Scientist: The surface this nanobody covers combines a helix with the neighboring strands of an ACT domain-containing protein from Methylococcales. Both chains are numbered sequentially, without an antibody numbering scheme.

Target: MRLPIIITASSNDHLLNNIMQFFLTQKVHISNVTLHTASDATATLLLSVHITDIQQLESLLEKALHLTGIINATRKK

Starting nanobody: QVQLVESGGGLVQPGGSLRLSCAASGSTSPDNGRGWYRQAPGKQRELVAHIYIGDITLYADSVKGRFTISRDNAKNTVYLQMNSLKPEDTAVYYCNEEEFRGSGGVVSYDLEYASWGQGTQVTVSS

Predicted complex (target, then binder):
Amino acid sequence: MRLPIIITASSNDHLLNNIMQFFLTQKVHISNVTLHTASDATATLLLSVHITDIQQLESLLEKALHLTGIINATRKK
Amino acid sequence: QVQLVESGGGLVQPGGSLRLSCAASGSTSPDNGRGWYRQAPGKQRELVAHIYIGDITLYADSVKGRFTISRDNAKNTVYLQMNSLKPEDTAVYYCNEEEFRGSGGVVSYDLEYASWGQGTQVTVSS
Repeated sequence: MRLPIIITASSNDHLLNNIMQFFLTQKVHISNVTLHTASDATATLLLSVHITDIQQLESLLEKALHLTGIINATRKK
Repeated sequence: QVQLVESGGGLVQPGGSLRLSCAASGSTSPDNGRGWYRQAPGKQRELVAHIYIGDITLYADSVKGRFTISRDNAKNTVYLQMNSLKPEDTAVYYCNEEEFRGSGGVVSYDLEYASWGQGTQVTVSS
């Protein structure tokens, strides 16, 4: 199934690379990626992930929170 | 609108090197995502390496440290330098291009809408 997620983080030059590389290492296909950077040095990453079940998504989001600079990672309704 | 032509494939012994090239013609942009996937017989196509705006690069874990992606925007050409080749690197290598859809400081790509080359065979065998 294809589900949208939202990641909020501290902005840095490596954020997009680190997030895309994370999903590649987890062998999770992503279909769309959009990065917004705010003036307060926070960033919002919107992306769609292809997963097989919701428990896979929950594990993936928990792992993503351990990446440097990540503030939150949740499913977008 | 874009046409992609791969070259540089061939037969090489384990431990050897090859350099793949992918030349783009037609509608293209230096902001577009470009890179390589590979497909071995009986397997699904997998990402090998990709380059995005600002020279952001991605590598599959299996090739990291051995392969290097680079580009020459003046020639609309992307390269894959493949070193320390192993038999498991044997595959047809395809280049692709993904349109940049960002504006006003927003970075965006549609990763499922891509143009593809015809592929080049890489064979690593003793």

How do they meet?

Colleague: The binder's CDR2, with framework residues L47 and D61, lies against the target helix from L16 to T25. CDR3 runs alongside the target strand around S31 to H36, pairing backbone to backbone. All the structures and binding changes here are computed predictions rather than measurements.

Scientist: The first trial changes D to N at position 110 in CDR3. The aspartate only grazes target S31 and N32. What happens?

Colleague: Predicted affinity is essentially unchanged. Asparagine brushes the same residues, so the charge seems to matter little here. The starting design remains the current lead.

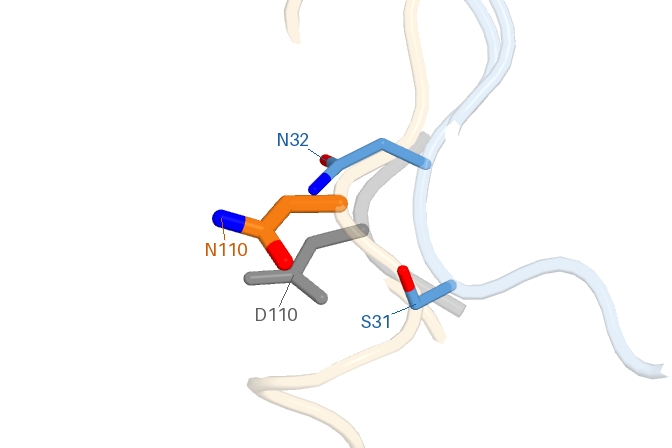
D to N at position 110 near target S31 and N32, with the old side chain gray, the new one orange and target residues blue. Here and below, any dashes link polar atoms that lie close in one sampled model; the text goes by what most predictions agree on, which may be fewer bonds.

Scientist: What about S to L at position 108? The serine rests against target T34 and hydrogen-bonds to it.

Colleague: The calculation strongly disfavors it and cannot place the binder reliably, so it is dropped. Leucine has no hydroxyl and is bulkier, which probably suits this close polar contact poorly.

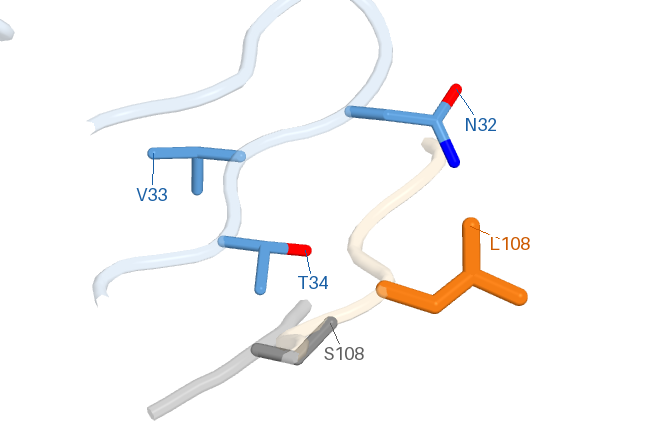
S to L at position 108, overlaid on the earlier pose by target N32, V33 and T34.

Scientist: Next come L to F at position 111 and E to D at position 112. L111 touches target M20, I30 and S31, and pairs with the S31 backbone. E112 touches S31 and forms a salt bridge with target R2.

Colleague: The pair comes out ahead in the prediction and becomes the current lead. F111 keeps the leucine's contacts and also reaches target N32 and V33. D112 keeps its contacts and adds a hydrogen bond to target H29. Binder L58 gains target L24, while binder Y52 loses M20 and I56 loses L16. Fuller packing or the shorter acid could be responsible, but neither is isolated.

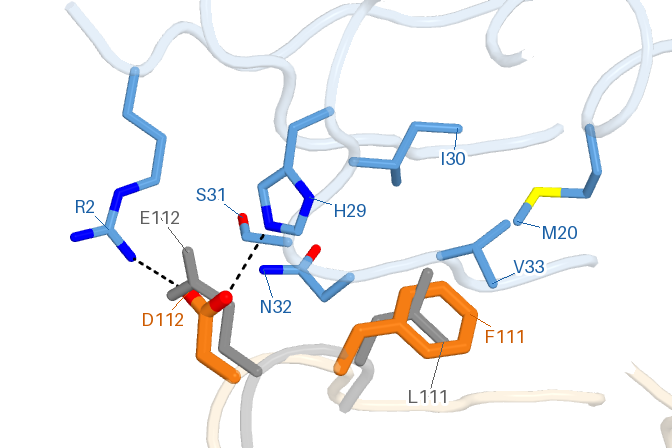
L to F at position 111 and E to D at position 112, with target R2, M20 and H29 through V33.

Scientist: Binder Y109 lies against target V33 and pairs with its backbone. How does Y to T at position 109 fare?

Colleague: Predicted affinity falls sharply, and no dependable pose emerges. Threonine can still make backbone hydrogen bonds, so the loss of the ring's packing is the likelier cause.

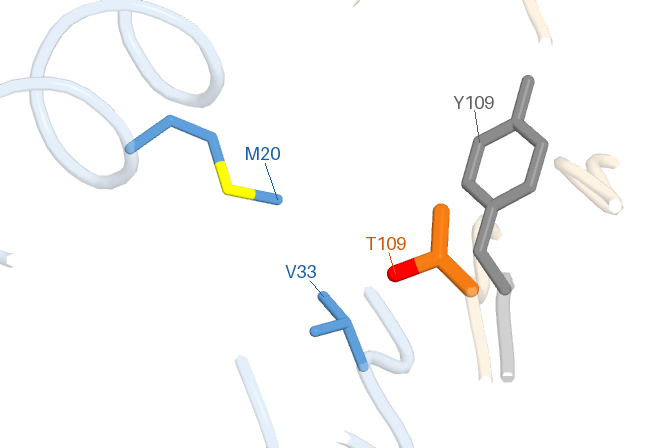
Y to T at position 109, with target M20 and V33.

Scientist: And Y to W at position 109, at that same V33 contact?

Colleague: It also comes out far behind in the prediction, its placement uncertain. Being aromatic is apparently not enough; the site may need tyrosine's shape or hydroxyl. Y109 stays.

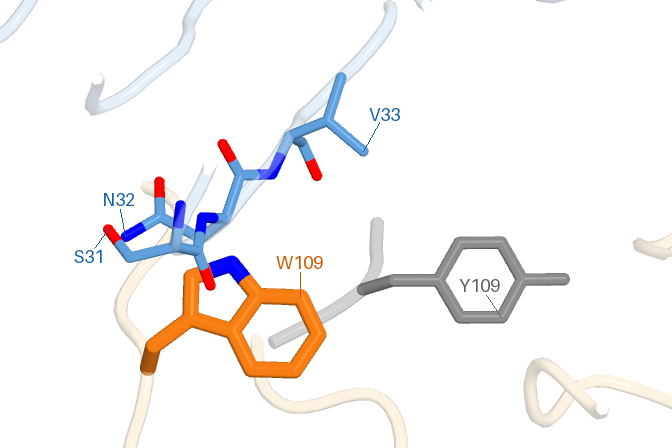
Y to W at position 109, overlaid on the earlier pose by target S31, N32 and V33.

Scientist: Now take V to F at position 106 with V to L at position 107. V106 contacts target H36, and V107 pairs with the backbone of target L35.

Colleague: Together they are predicted to weaken binding greatly, with no trustworthy arrangement of the complex. Both add bulk and give up the beta branching that favors strands, which might disturb the pairing. I cannot single out either, and both valines stay.

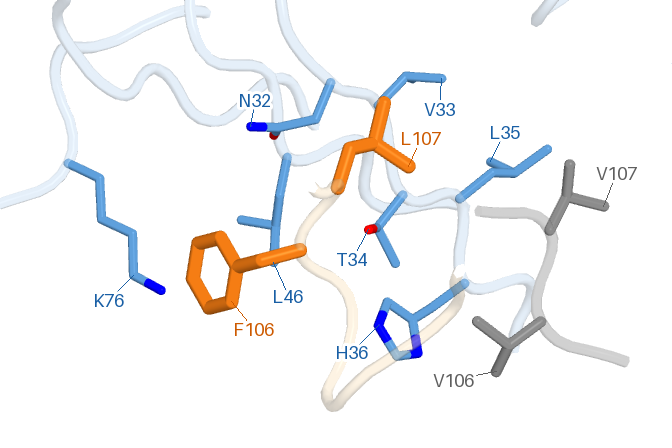
V to F at position 106 and V to L at position 107, overlaid on the earlier pose near target L35 and H36.

Scientist: In CDR2, L58 sits against M20, Q21 and L24 of the target helix. What does L to I at position 58 do?

Colleague: Predicted affinity rises, and this becomes the current lead. Isoleucine touches the same residues, while binder Y52 regains target M20 and I56 regains L16. Branching nearer the backbone may seat CDR2 better on the helix.

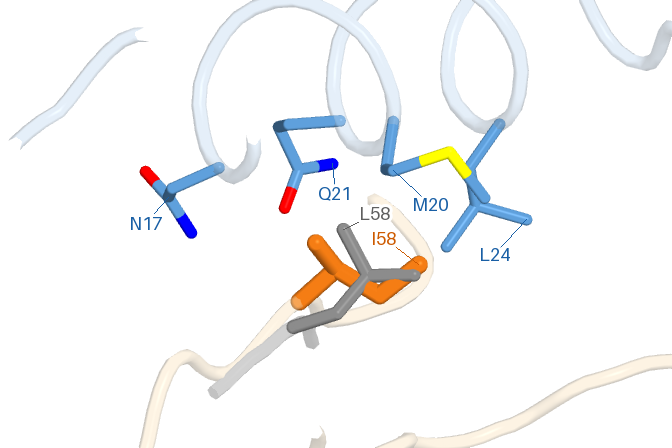
L to I at position 58, with target N17, M20, Q21 and L24.

Scientist: How about V to T at position 107 alone, where valine pairs with the target L35 backbone?

Colleague: It is disfavored by the calculation, so valine stays. The backbone pairing survives, and the contacts show no clear cause. Threonine has a similar shape, but its hydroxyl may be less suited to the greasy surroundings of target L16 and L35.

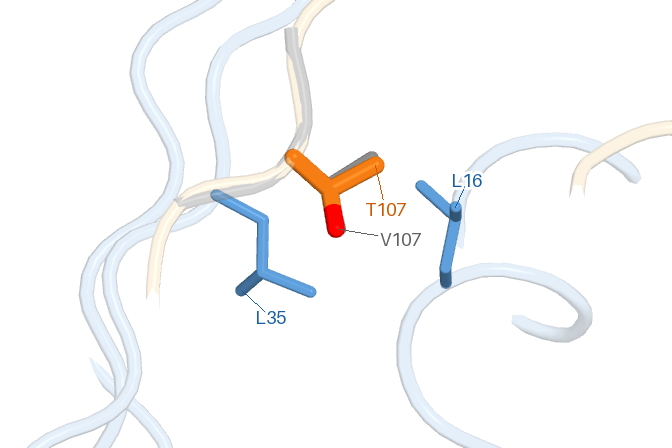
V to T at position 107, with target L16 and L35.

Scientist: Binder I56 leans on target L16 and N17. What comes of I to R at position 56?

Colleague: This is predicted to strengthen binding, and it joins the current lead. Arginine trades those contacts for a hydrogen bond to the backbone of target D13. Binder Y52 now touches L16 and hydrogen-bonds to N17's side chain and backbone, while F111 loses target N32. Arginine's reach to the target loop may help, as may the resettling of Y52.

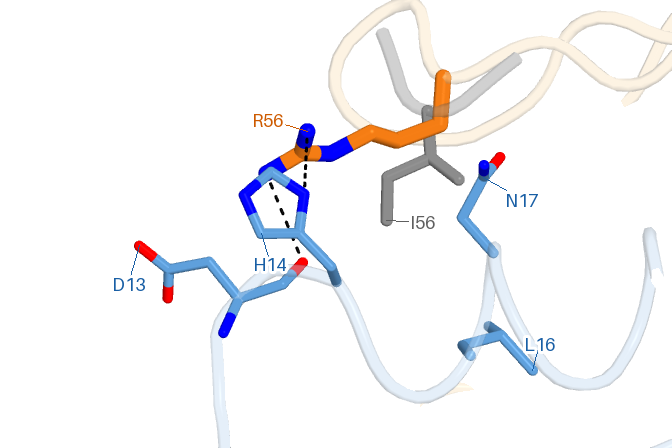
I to R at position 56, with target D13, H14, L16 and N17.

Scientist: In the current lead, G105 pairs with the backbone of target T37. What about G to V at position 105?

Colleague: It comes out behind in the prediction, so glycine stays. Valine keeps the pairing and adds packing against T37, but binder T57 loses its backbone hydrogen bond to target N17, and V107 loses a contact with target L16. The added side chain may shift the binder at a cost elsewhere.

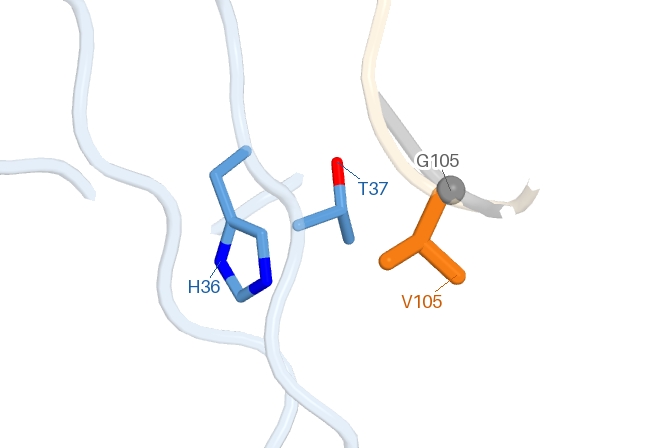
G to V at position 105, with target H36 and T37.

Scientist: The next trial combines R to L at position 56 with F to G at position 111. R56 bonds to target D13, and F111 covers target M20, I30, S31 and V33.

Colleague: The calculation heavily disfavors the combination and settles on no reliable pose, so neither is kept. Leucine cannot make arginine's hydrogen bond, and glycine removes the ring bridging helix and strand. Either loss could contribute.

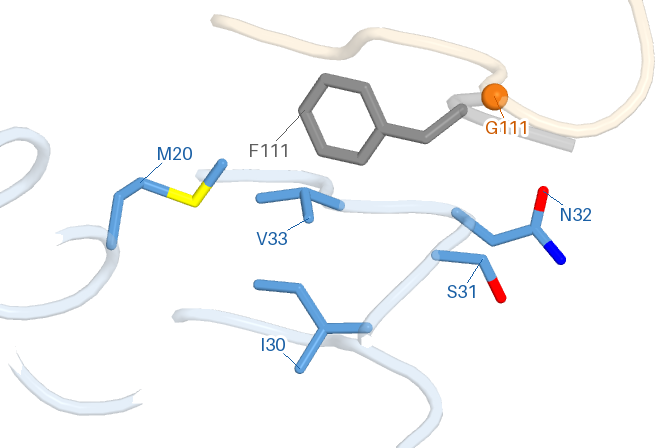
F to G at position 111, one of this trial's mutations, with target M20 and I30 through V33.

Scientist: What of Y to P at position 109, where tyrosine both touches and pairs with target V33?

Colleague: Predicted affinity falls steeply, the binding mode is unclear, and tyrosine stays. Proline lacks both the aromatic ring and the backbone NH, so it probably compromises packing and strand pairing together.

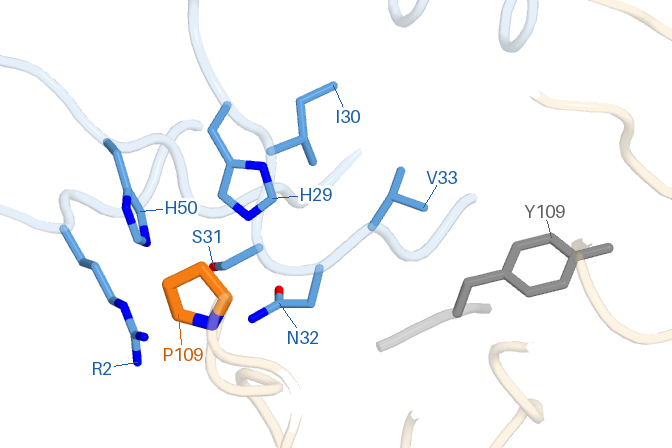
Y to P at position 109, overlaid on the earlier pose near target S31, N32 and V33.

Scientist: Consider V to W at position 107 with D to E at position 112. V107 touches target L16 and pairs with L35, while D112 bonds to target R2, H29 and S31.

Colleague: This variant lands far behind in the prediction, without a credible pose, and is set aside. Glutamate was accommodated in the starting design, so I suspect crowding by tryptophan, though the trial does not separate them.

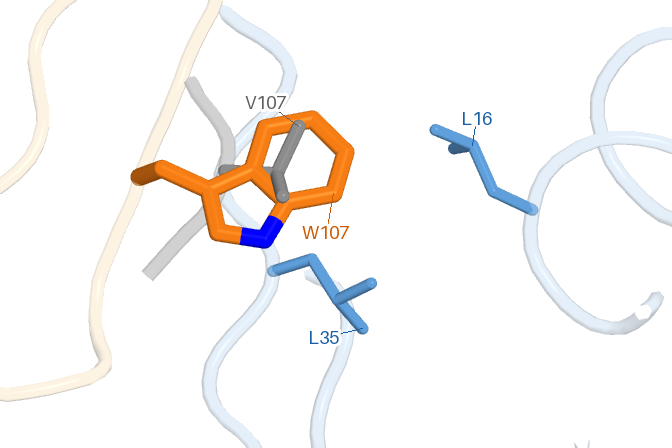
V to W at position 107, one of this trial's mutations, with target L16 and L35.

Scientist: And R to Y at position 56 with Y to D at position 109? The old residues engage target D13 and V33, respectively.

Colleague: Binding is predicted to weaken severely, with the complex poorly defined, so the current lead stands. Aspartate puts a charge by a hydrophobic residue, and the other replacements of Y109 also fare badly. Still, losing R56 could contribute.

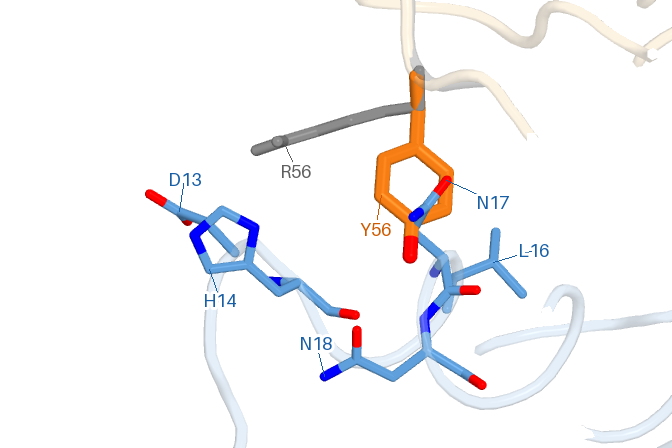
R to Y at position 56, one of this trial's mutations, overlaid on the earlier pose near target D13, L16 and N17.

Scientist: Then there is Y to D at position 52 with Y to L at position 59. Y52 contacts target L16, N17 and M20, hydrogen-bonding to N17. The backbone of Y59 bonds to target Q21.

Colleague: Predicted affinity falls a long way, with no convincing placement, and both are discarded. Aspartate seems a poor partner for L16 and M20. Leucine could in principle keep the backbone bond, but its own effect is unknown.

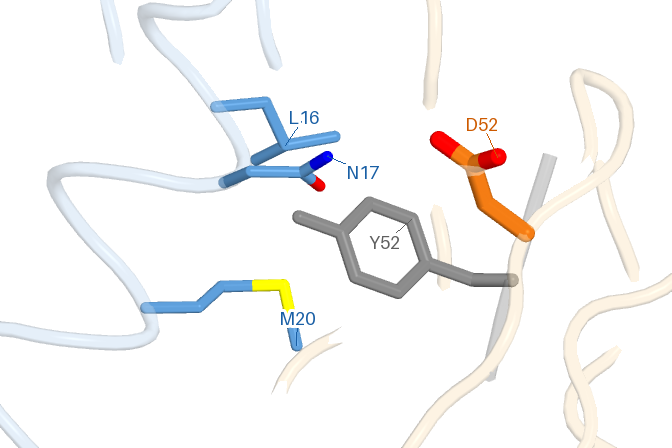
Y to D at position 52, one of this trial's mutations, with target L16, N17 and M20.

Scientist: What about F to L at position 111 with D to N at position 112? F111 spans target M20 and the strand, and D112 bonds to target R2, H29 and S31.

Colleague: They are strongly disfavored by the calculation, which leaves the pose unresolved, so neither carries forward. The starting design accommodates leucine beside an acid, which suggests that losing the salt bridge matters. Reduced packing may add to it.

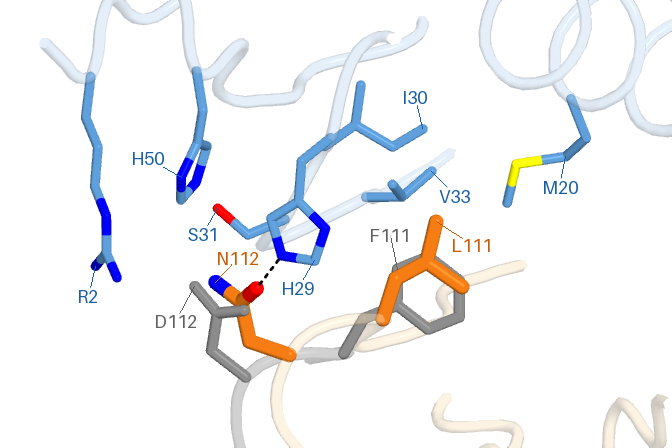
F to L at position 111 and D to N at position 112, with target R2, M20, H29, S31 and V33.

Scientist: Now Y to F at position 52, where tyrosine touches target L16 and M20 and hydrogen-bonds to N17?

Colleague: That comes out ahead in the prediction and becomes the current lead. F52 keeps L16 and M20 but gives up N17, which binder R56 and I58 now touch. F111 regains target N32, while T57 loses its bond to N17 and V107 its contact with L16. The ring's hydrophobic packing apparently matters more than the hydrogen bonds.

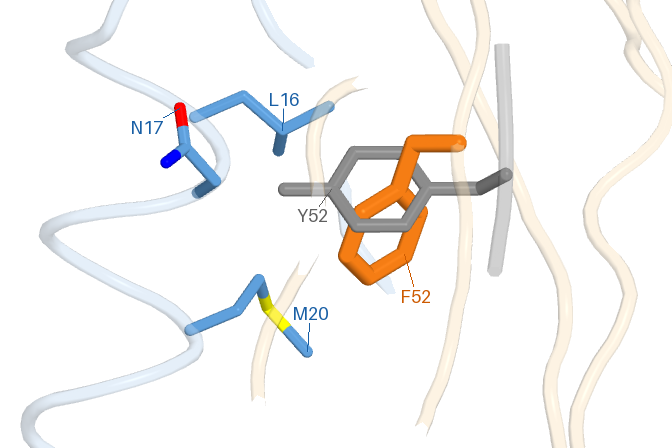
Y to F at position 52, with target L16, N17 and M20.

Scientist: F111 now contacts target M20 and I30 through V33. How does F to Q at position 111 do?

Colleague: It is predicted to weaken binding drastically, and the binder's position becomes uncertain. A flexible polar amide is probably a poor cover for M20, I30 and V33. Phenylalanine stays.

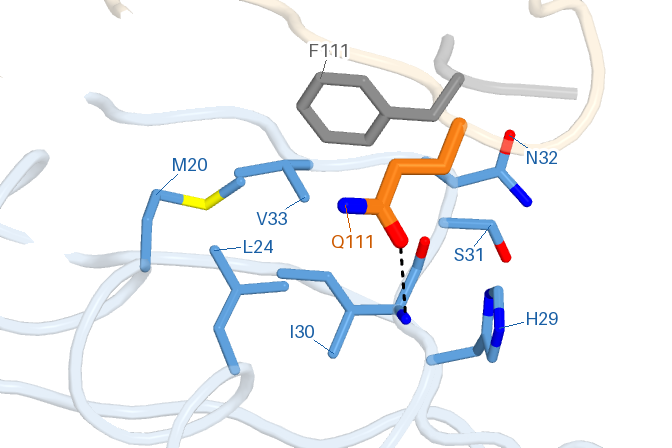
F to Q at position 111, with target M20, L24 and H29 through V33.

Scientist: And E to P at position 98, a CDR3 residue with no consistent target contact?

Colleague: Predicted affinity holds about level, so the current lead stays. Proline makes no steady contact either. Binder Y109 gains target L16, while F111 loses target I30, N32 and V33; the contacts do not explain why the net effect is so small.

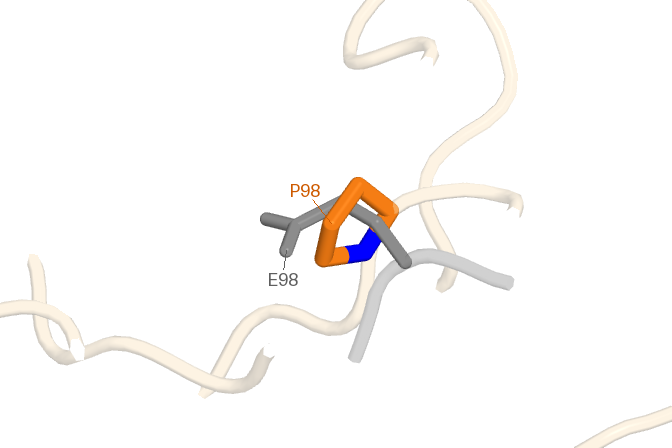
E to P at position 98, with no target residue close enough to draw.

Scientist: Which design is best overall?

Colleague: The one carrying F52, R56, I58, F111 and D112. It comes out far ahead of the start in the prediction, with a confidently modelled interface.

Final nanobody: QVQLVESGGGLVQPGGSLRLSCAASGSTSPDNGRGWYRQAPGKQRELVAHIFIGDRTIYADSVKGRFTISRDNAKNTVYLQMNSLKPEDTAVYYCNEEEFRGSGGVVSYDFDYASWGQGTQVTVSS

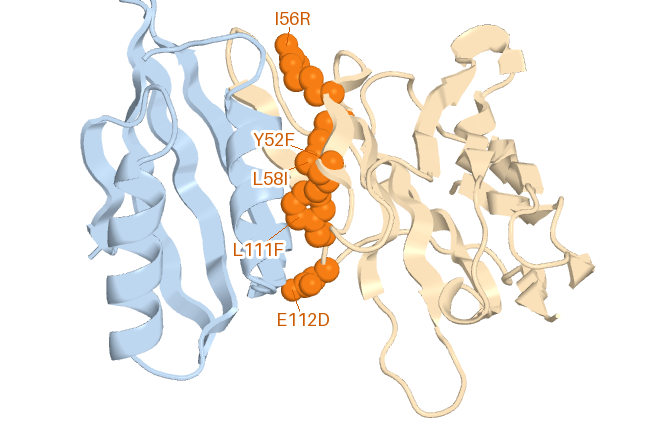
The final complex, with the target pale blue, the binder pale orange and side chains that differ from the start as orange spheres.

Scientist: So what does this target want from a binder?

Colleague: The predictions favor hydrophobic cover on the helix and close pairing along the strand. Binder F52 and I58 cover target L16, M20 and L24, and R56 reaches the target D13 backbone. In CDR3, they favor glycine at 105, valine at 107, a small hydrogen-bonding serine at 108 and tyrosine at 109. A large hydrophobe at 111 spans target M20 and V33, beside an acid at 112 facing target R2.

They argue against extra bulk at 105 and 108, and against polar replacements at 107 and 111. Every tested substitute for Y109 is disfavored. Bulk at 106 or 107, a charge at 52 and a neutral 112 also look risky, though that evidence comes only from paired mutations. Positions 98 and 110 appear more tolerant.